# Side-chain choices in a minibinder against an NTF2 family protein

The target, a nuclear transport factor 2 (NTF2) family protein from Longimonas sp.: MHTLTQFAATLCSMALLLSFALTTPVKGQPIPEGVSAADAATPEAAQVLTAVDALFDAMRNRDGDAARAVLHPDARMTVVRADADTALPDVQTTDGFVDALESGDTPWNEPYFDPEVRIDGDLAHVWMFFQFYEGDTFSHCGSNSIQLLHDSNVWRITFIAYTHRTTDCRRE

The starting minibinder, 75 residues long: MKRIDDAIEVIEGMPEELREDLLRIAEDTLEYAEENDLDEDEAADYMIEQLNELARTDPKFDPMELANIISILKR

Backbone model:
Amino acid sequence: MHTLTQFAATLCSMALLLSFALTTPVKGQPIPEGVSAADAATPEAAQVLTAVDALFDAMRNRDGDAARAVLHPDARMTVVRADADTALPDVQTTDGFVDALESGDTPWNEPYFDPEVRIDGDLAHVWMFFQFYEGDTFSHCGSNSIQLLHDSNVWRITFIAYTHRTTDCRRE
Amino acid sequence: MKRIDDAIEVIEGMPEELREDLLRIAEDTLEYAEENDLDEDEAADYMIEQLNELARTDPKFDPMELANIISILKR
Repeated sequence: MHTLTQFAATLCSMALLLSFALTTPVKGQPIPEGVSAADAATPEAAQVLTAVDALFDAMRNRDGDAARAVLHPDARMTVVRADADTALPDVQTTDGFVDALESGDTPWNEPYFDPEVRIDGDLAHVWMFFQFYEGDTFSHCGSNSIQLLHDSNVWRITFIAYTHRTTDCRRE
Repeated sequence: MKRIDDAIEVIEGMPEELREDLLRIAEDTLEYAEENDLDEDEAADYMIEQLNELARTDPKFDPMELANIISILKR
């Protein structure tokens, strides 16, 4: 029985020896689906997560118009790095985010997990763990802290702070 | 080239661990543009391509942190 299965088993054995050396990103690995608004515990949380899903779909599709539909025009985004003294000197705007989003074609895939949604009237906050992939190549992970406002029957993102790390990313 | 010079000013304000690779891309872009007689739009597009490749291949970088640089280059 010399099938494609036996060739795959042989290659898998050699790959196993290499995979124990270091946990490095490997191109071609399947991207986890994560969760979405469909997994929300309440209809109200689902409405909030629909805006988050729309942003991540816009990132996957590199679609600036779709991103603008769910980003407040005055939204701000910033990264909090573990080794930085300050999180805020590098604040991106909606226009800057959309320019970067439209500048390339490789999908930005951001599956997320364990979302915690808090809602008080027209204010919402979402905390979740995420992984970030460019195409199917792992890049980094962290937590998102997402602020949203409800205006004119739409939830819009007003601020994202997120962390950036390449370890403890739930990939093993 | 004004857009690339403006991008360099933004890079010099970024966290120290990110600067060396980003300044190298800016310097390589200026050199490549001179060698190939590129205009400013062509040089900016080249630099954007290099920045996107860096973010894709080096997990130290996050493409969203490059947004301000890319926005200047697209002006």

The target's site combined nonpolar and aromatic residues (M77, V79, F97, W108, F132, Y162), charged loop residues (R81, D90) and a helix carrying D99, A100, E102 and S103. The binder met it mainly with helix 4, the preceding loop and part of helix 3.

All structures and changes in binding described here were computed from a model of the interface, not measured. Each variant added one mutation to the working design, the best sequence up to that point, and was compared with it.

## 1. K74F

K74F, at the end of binder helix 4, was predicted to improve binding. The lysine had rested against target D99 and hydrogen-bonded to its backbone. Phenylalanine gave up that bond but lay across D99, E102 and S103, and this broader cover of the target helix probably explained the gain. Elsewhere, binder D62 gained hydrogen bonds to target H140 and H164, while binder N68 lost its bond to target V91. K74F entered the working design.

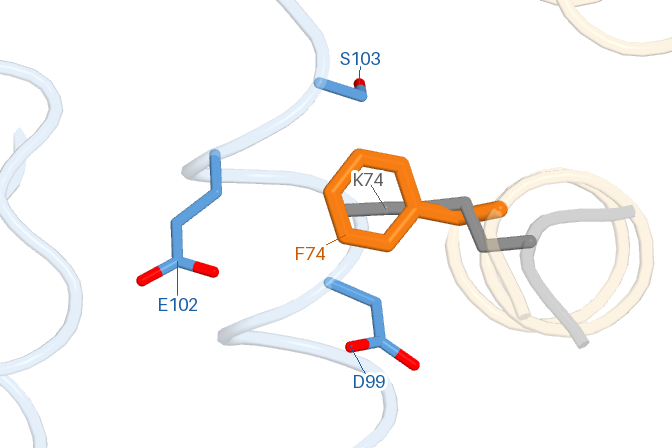
K74F beside target D99, E102 and S103, with the old side chain in gray, the new one in orange and target residues in blue. Each close-up shows one of several predicted models, with close polar atoms joined by dashes; some don't hold up in repeat predictions, and the text doesn't count them.

## 2. M64S

Early in helix 4, M64S was predicted to impair binding severely. Methionine had nestled against target M77, F97 and Y162, whereas the serine variant could not be placed reliably on the target. A short, polar side chain presumably left this hydrophobic patch unfilled. M64 stayed.

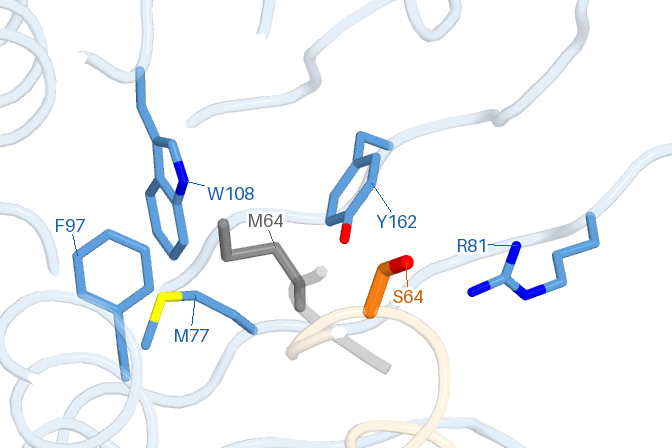
M64S with target M77, R81, F97, W108 and Y162.

## 3. I70M

The helix 4 mutation I70M was predicted to be very harmful. Isoleucine had sat against target A100; with methionine, no dependable binding arrangement emerged. Both residues are hydrophobic, so shape may have mattered, with a compact, branched side chain fitting over the small alanine better than a long, flexible one. The mutation was dropped.

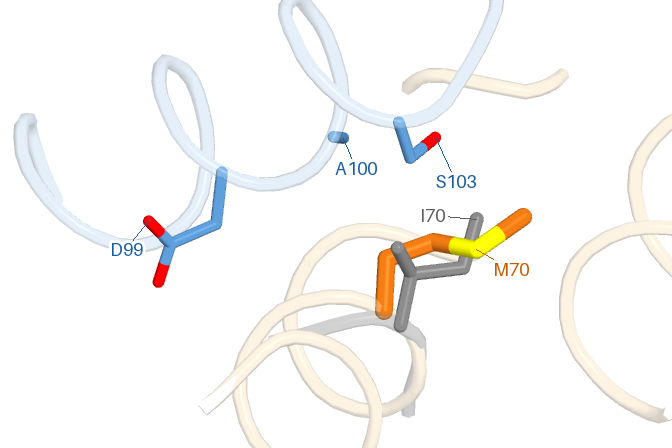
I70M near target D99, A100 and S103.

## 4. L18F

L18F, in helix 2, was predicted to be harmless, leaving binding about the same. In the working design, leucine had no consistent partner on the target. Phenylalanine reached target L88, and binder I48 met target S103, but additional contact did not translate into an advantage. L18 was retained.

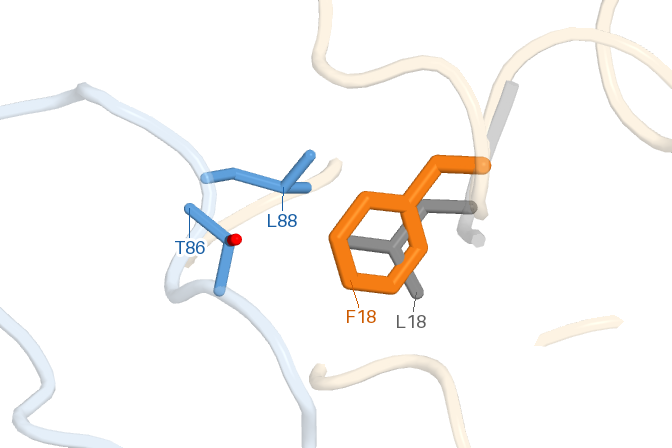
L18F with target T86 and L88.

## 5. P15V

In the loop before helix 2, P15V was predicted to diminish binding sharply. Proline had only grazed target T86, yet the valine variant had no trustworthy placement. So faint a contact did not explain the loss; proline's ring may instead have held the binder's loop in shape. The working design kept P15.

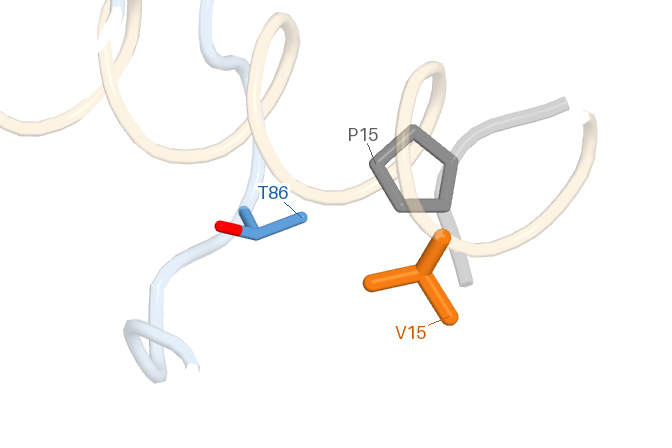
P15V near target T86, with the variant superimposed on the working design's pose.

## 6. R56W

R56W, in helix 3, was predicted to impair binding greatly. Arginine had leaned on target T106 and E134, and with tryptophan the binder's position became uncertain. A flexible, positive side chain plausibly suited this polar, acidic spot better than a bulky ring system. The variant was set aside.

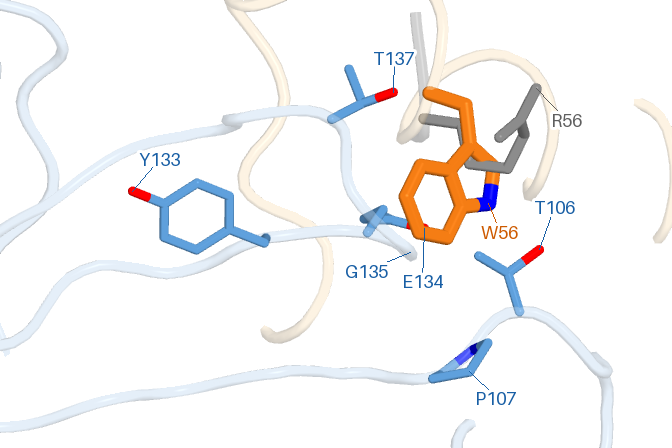
R56W overlaid on the working design's pose, among target residues including T106, Y133 and E134.

## 7. E65K

Reversing a charge in helix 4 with E65K was predicted to be highly harmful. Glutamate had touched target V79 and formed a salt bridge with target R81. The lysine variant yielded no convincing complex, probably because an attraction to R81 had become a repulsion. E65 remained.

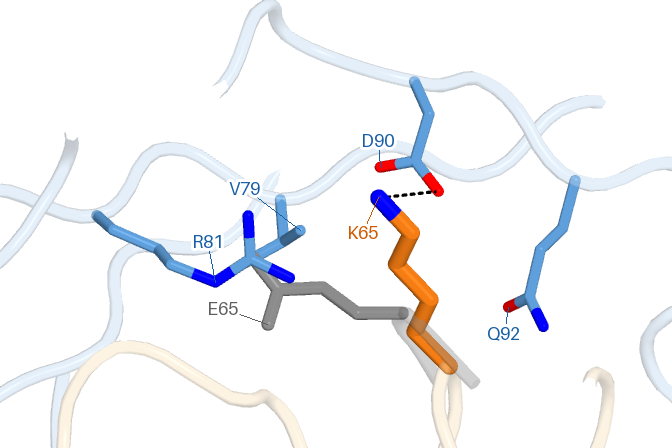
E65K with target V79, R81, D90 and Q92.

## 8. R56H

The helix 3 mutation R56H was predicted to diminish binding greatly. Arginine had reached target T106 and E134, but the histidine variant could not be positioned with confidence. Since both histidine and the much larger tryptophan fared badly, bulk alone was an unlikely cause. Neither offers arginine's flexible reach or dependable positive charge. R56 was kept.

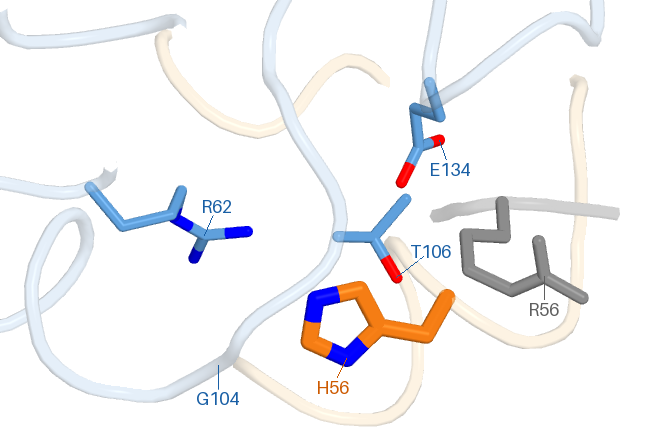
R56H with target R62, G104, T106 and E134.

## 9. F74Q

At the end of helix 4, F74Q was predicted to impair binding strongly. Where phenylalanine had spanned target D99, E102 and S103, glutamine touched only D99. This supported the idea that the ring's value lay in its broad contact with the target helix, and F74 stayed.

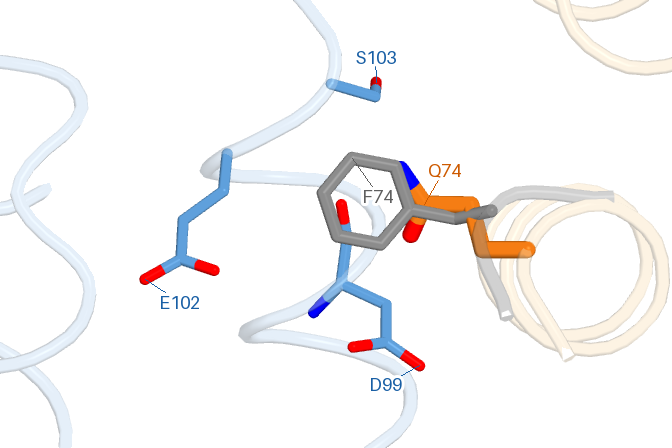
F74Q beside target D99, E102 and S103.

## 10. F74E

F74E, at the same position, was predicted to be very harmful. Of the ring's target partners, glutamate kept only S103. The binder shifted, and although its P63 and M64 found new contacts, its N52 lost the hydrogen bonds to target S103. Repulsion from target D99 and E102 may have compounded the loss of the ring. The working design was unchanged.

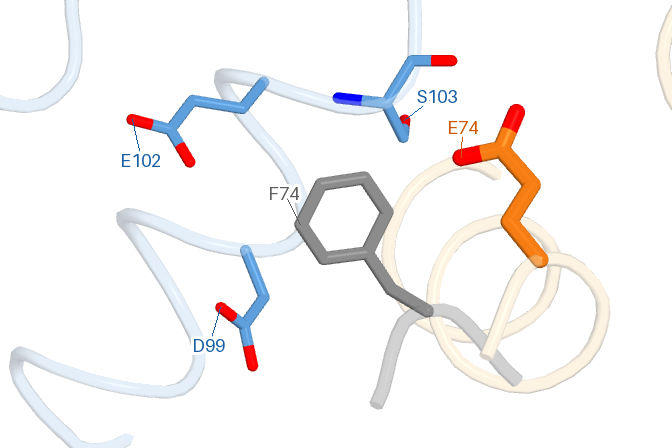
F74E beside target D99, E102 and S103.

## 11. M14K

In the loop before helix 2, M14K was predicted to boost binding. Methionine had made no lasting contact with the target, whereas lysine lay against target D90 and formed a salt bridge with it. The backbone of binder E65 also gained a hydrogen bond to target Q92. The benefit likely came from giving an acidic target residue an oppositely charged partner at a previously unused position. M14K joined K74F in the working design.

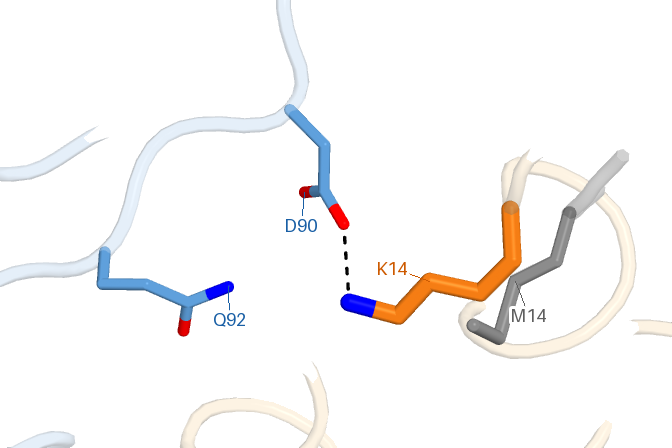
M14K with target D90 and Q92.

## 12. S71P

S71P, within helix 4, was predicted to diminish binding severely. Both serine and proline sat against target G96 and D99, but only serine hydrogen-bonded to D99. Proline also lacks the backbone NH that helps hold a helix together. Some distortion would fit the rearrangements elsewhere, which included lost contact between binder E65 and target V79. S71 was retained.

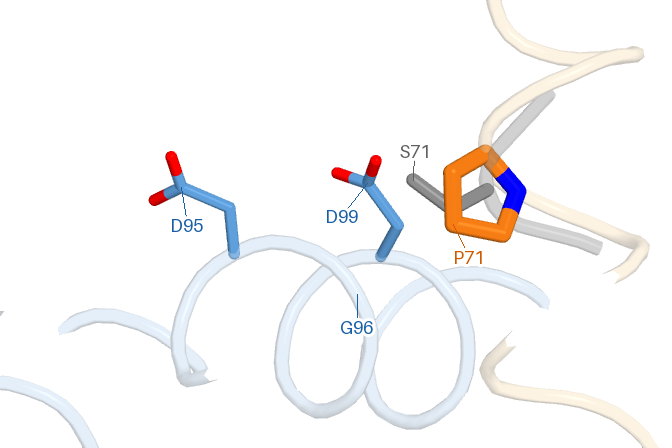
S71P with target D95, G96 and D99.

## 13. I70K

Placing a charge in helix 4 with I70K was predicted to impair binding greatly. Lysine still met target A100, as isoleucine had, but binder F74 lost touch with target E102, and binder R56 with target T106. Like methionine, lysine is long and unbranched and may have fitted poorly, with the added cost of a charge beside a nonpolar residue. It was not adopted.

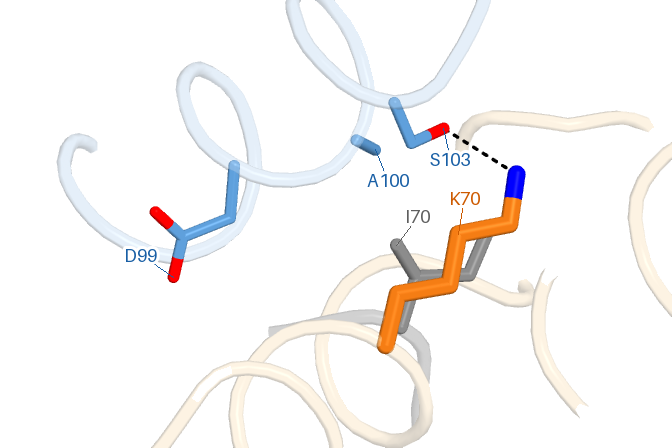
I70K near target D99, A100 and S103.

## 14. P15G

The loop mutation P15G was predicted to be harmful. Proline brushed target R81 in this working design, and glycine brushed target D85, contacts too slight to account for the result. With both flexible glycine and branched valine falling short, proline's control of the backbone remained a reasonable explanation. P15 stayed.

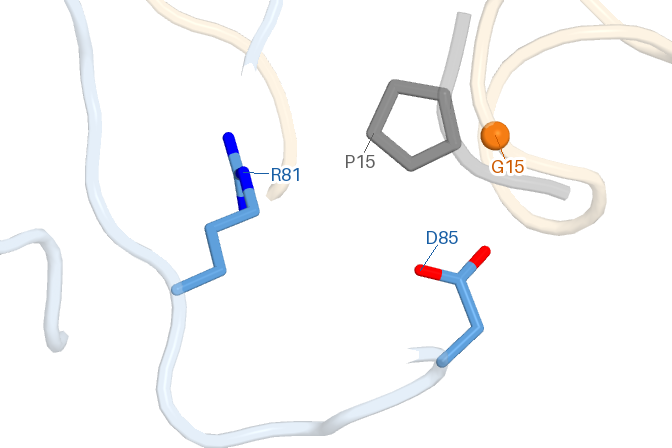
P15G with target R81 and D85.

## 15. R75Y

At the binder's C-terminus, R75Y was predicted to diminish binding. Arginine had formed a salt bridge with target D99, despite lying near the positive target R68. Tyrosine stayed against D99 but offered a hydrogen bond in place of the charge pair, and binder F74 lost contact with target E102. The salt bridge apparently outweighed the nearby repulsion. R75 was kept.

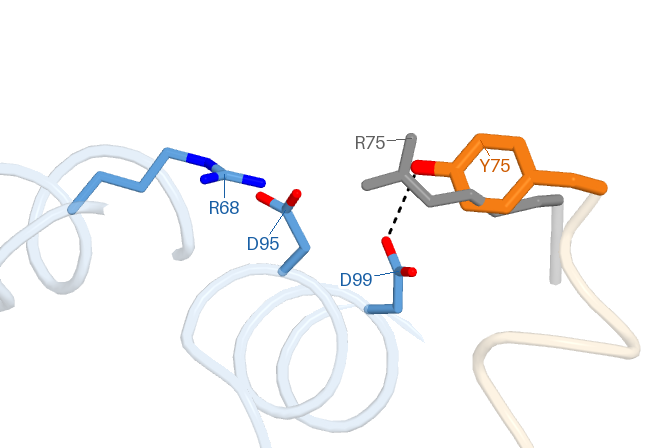
R75Y with target R68, D95 and D99.

## 16. I70L

I70L, an exchange of isomers in helix 4, was predicted to impair binding. Leucine touched target A100 just as isoleucine had, so the contacts offered no explanation. The penalty was milder than for methionine or lysine, suggesting that this position favored a compact, branched hydrophobe and was sensitive even to where the branch lay. I70 remained.

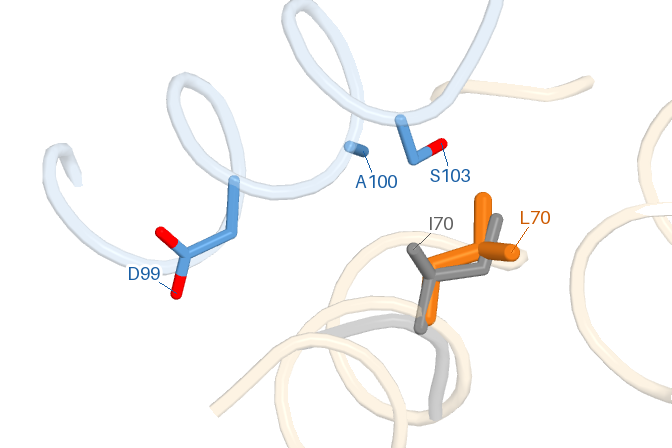
I70L near target D99, A100 and S103.

## 17. P63W

At the start of helix 4, P63W was predicted to be highly harmful. Proline had fitted against target W108, F132 and E134. Tryptophan kept W108 and extended to target M77, Q92 and F97, while binder M64 lost contact with target F97 and binder D62 no longer lay against target Y162. The large ring seemed to take space that its neighbors had used well. The mutation was discarded.

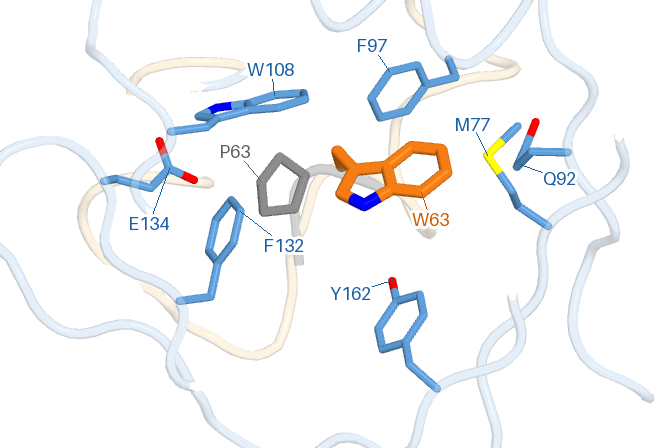
P63W among target M77, Q92, F97, W108, F132, E134 and Y162.

## The final design

The best design overall carried M14K and K74F, which together were predicted to improve binding greatly over the start. Its interface was modelled with confidence.

Its sequence: MKRIDDAIEVIEGKPEELREDLLRIAEDTLEYAEENDLDEDEAADYMIEQLNELARTDPKFDPMELANIISILFR

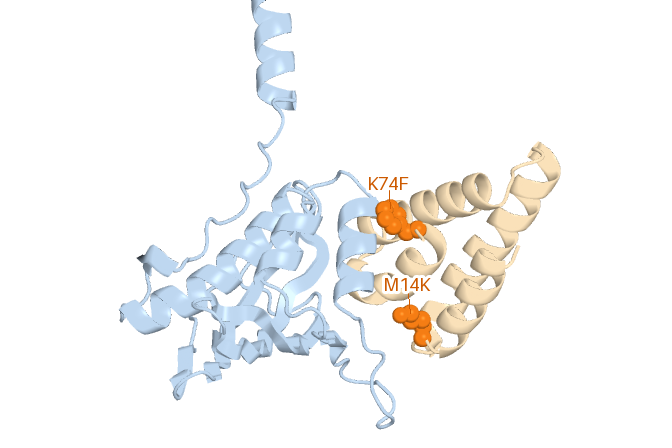
The final complex, with the target in pale blue, the binder in pale orange and the M14K and K74F side chains as orange spheres.

## What this target wants from a binder

The predictions favored a closely fitted nonpolar face on binder helix 4. This meant proline at 63 against target W108 and F132, methionine at 64 against target M77, F97 and Y162, isoleucine at 70 over target A100, and phenylalanine at 74 across target D99, E102 and S103.

Around that face, they favored complementary charges: binder K14 with target D90, binder E65 with target R81, binder R75 with target D99, and binder R56 beside target E134. Binder S71 supplied a hydrogen bond to target D99, and proline was preferred at binder position 15, perhaps for loop shape. Binder N52, D62 and N68 also made hydrogen bonds to the target, but were never varied.

The changes to avoid, by these predictions, were a small polar residue at binder position 64, bulk at 63, rings in place of the arginines at 56 and 75, a positive charge at 65, polar side chains at 74 and proline at 71. At position 70, even a close relative of isoleucine was predicted to diminish binding.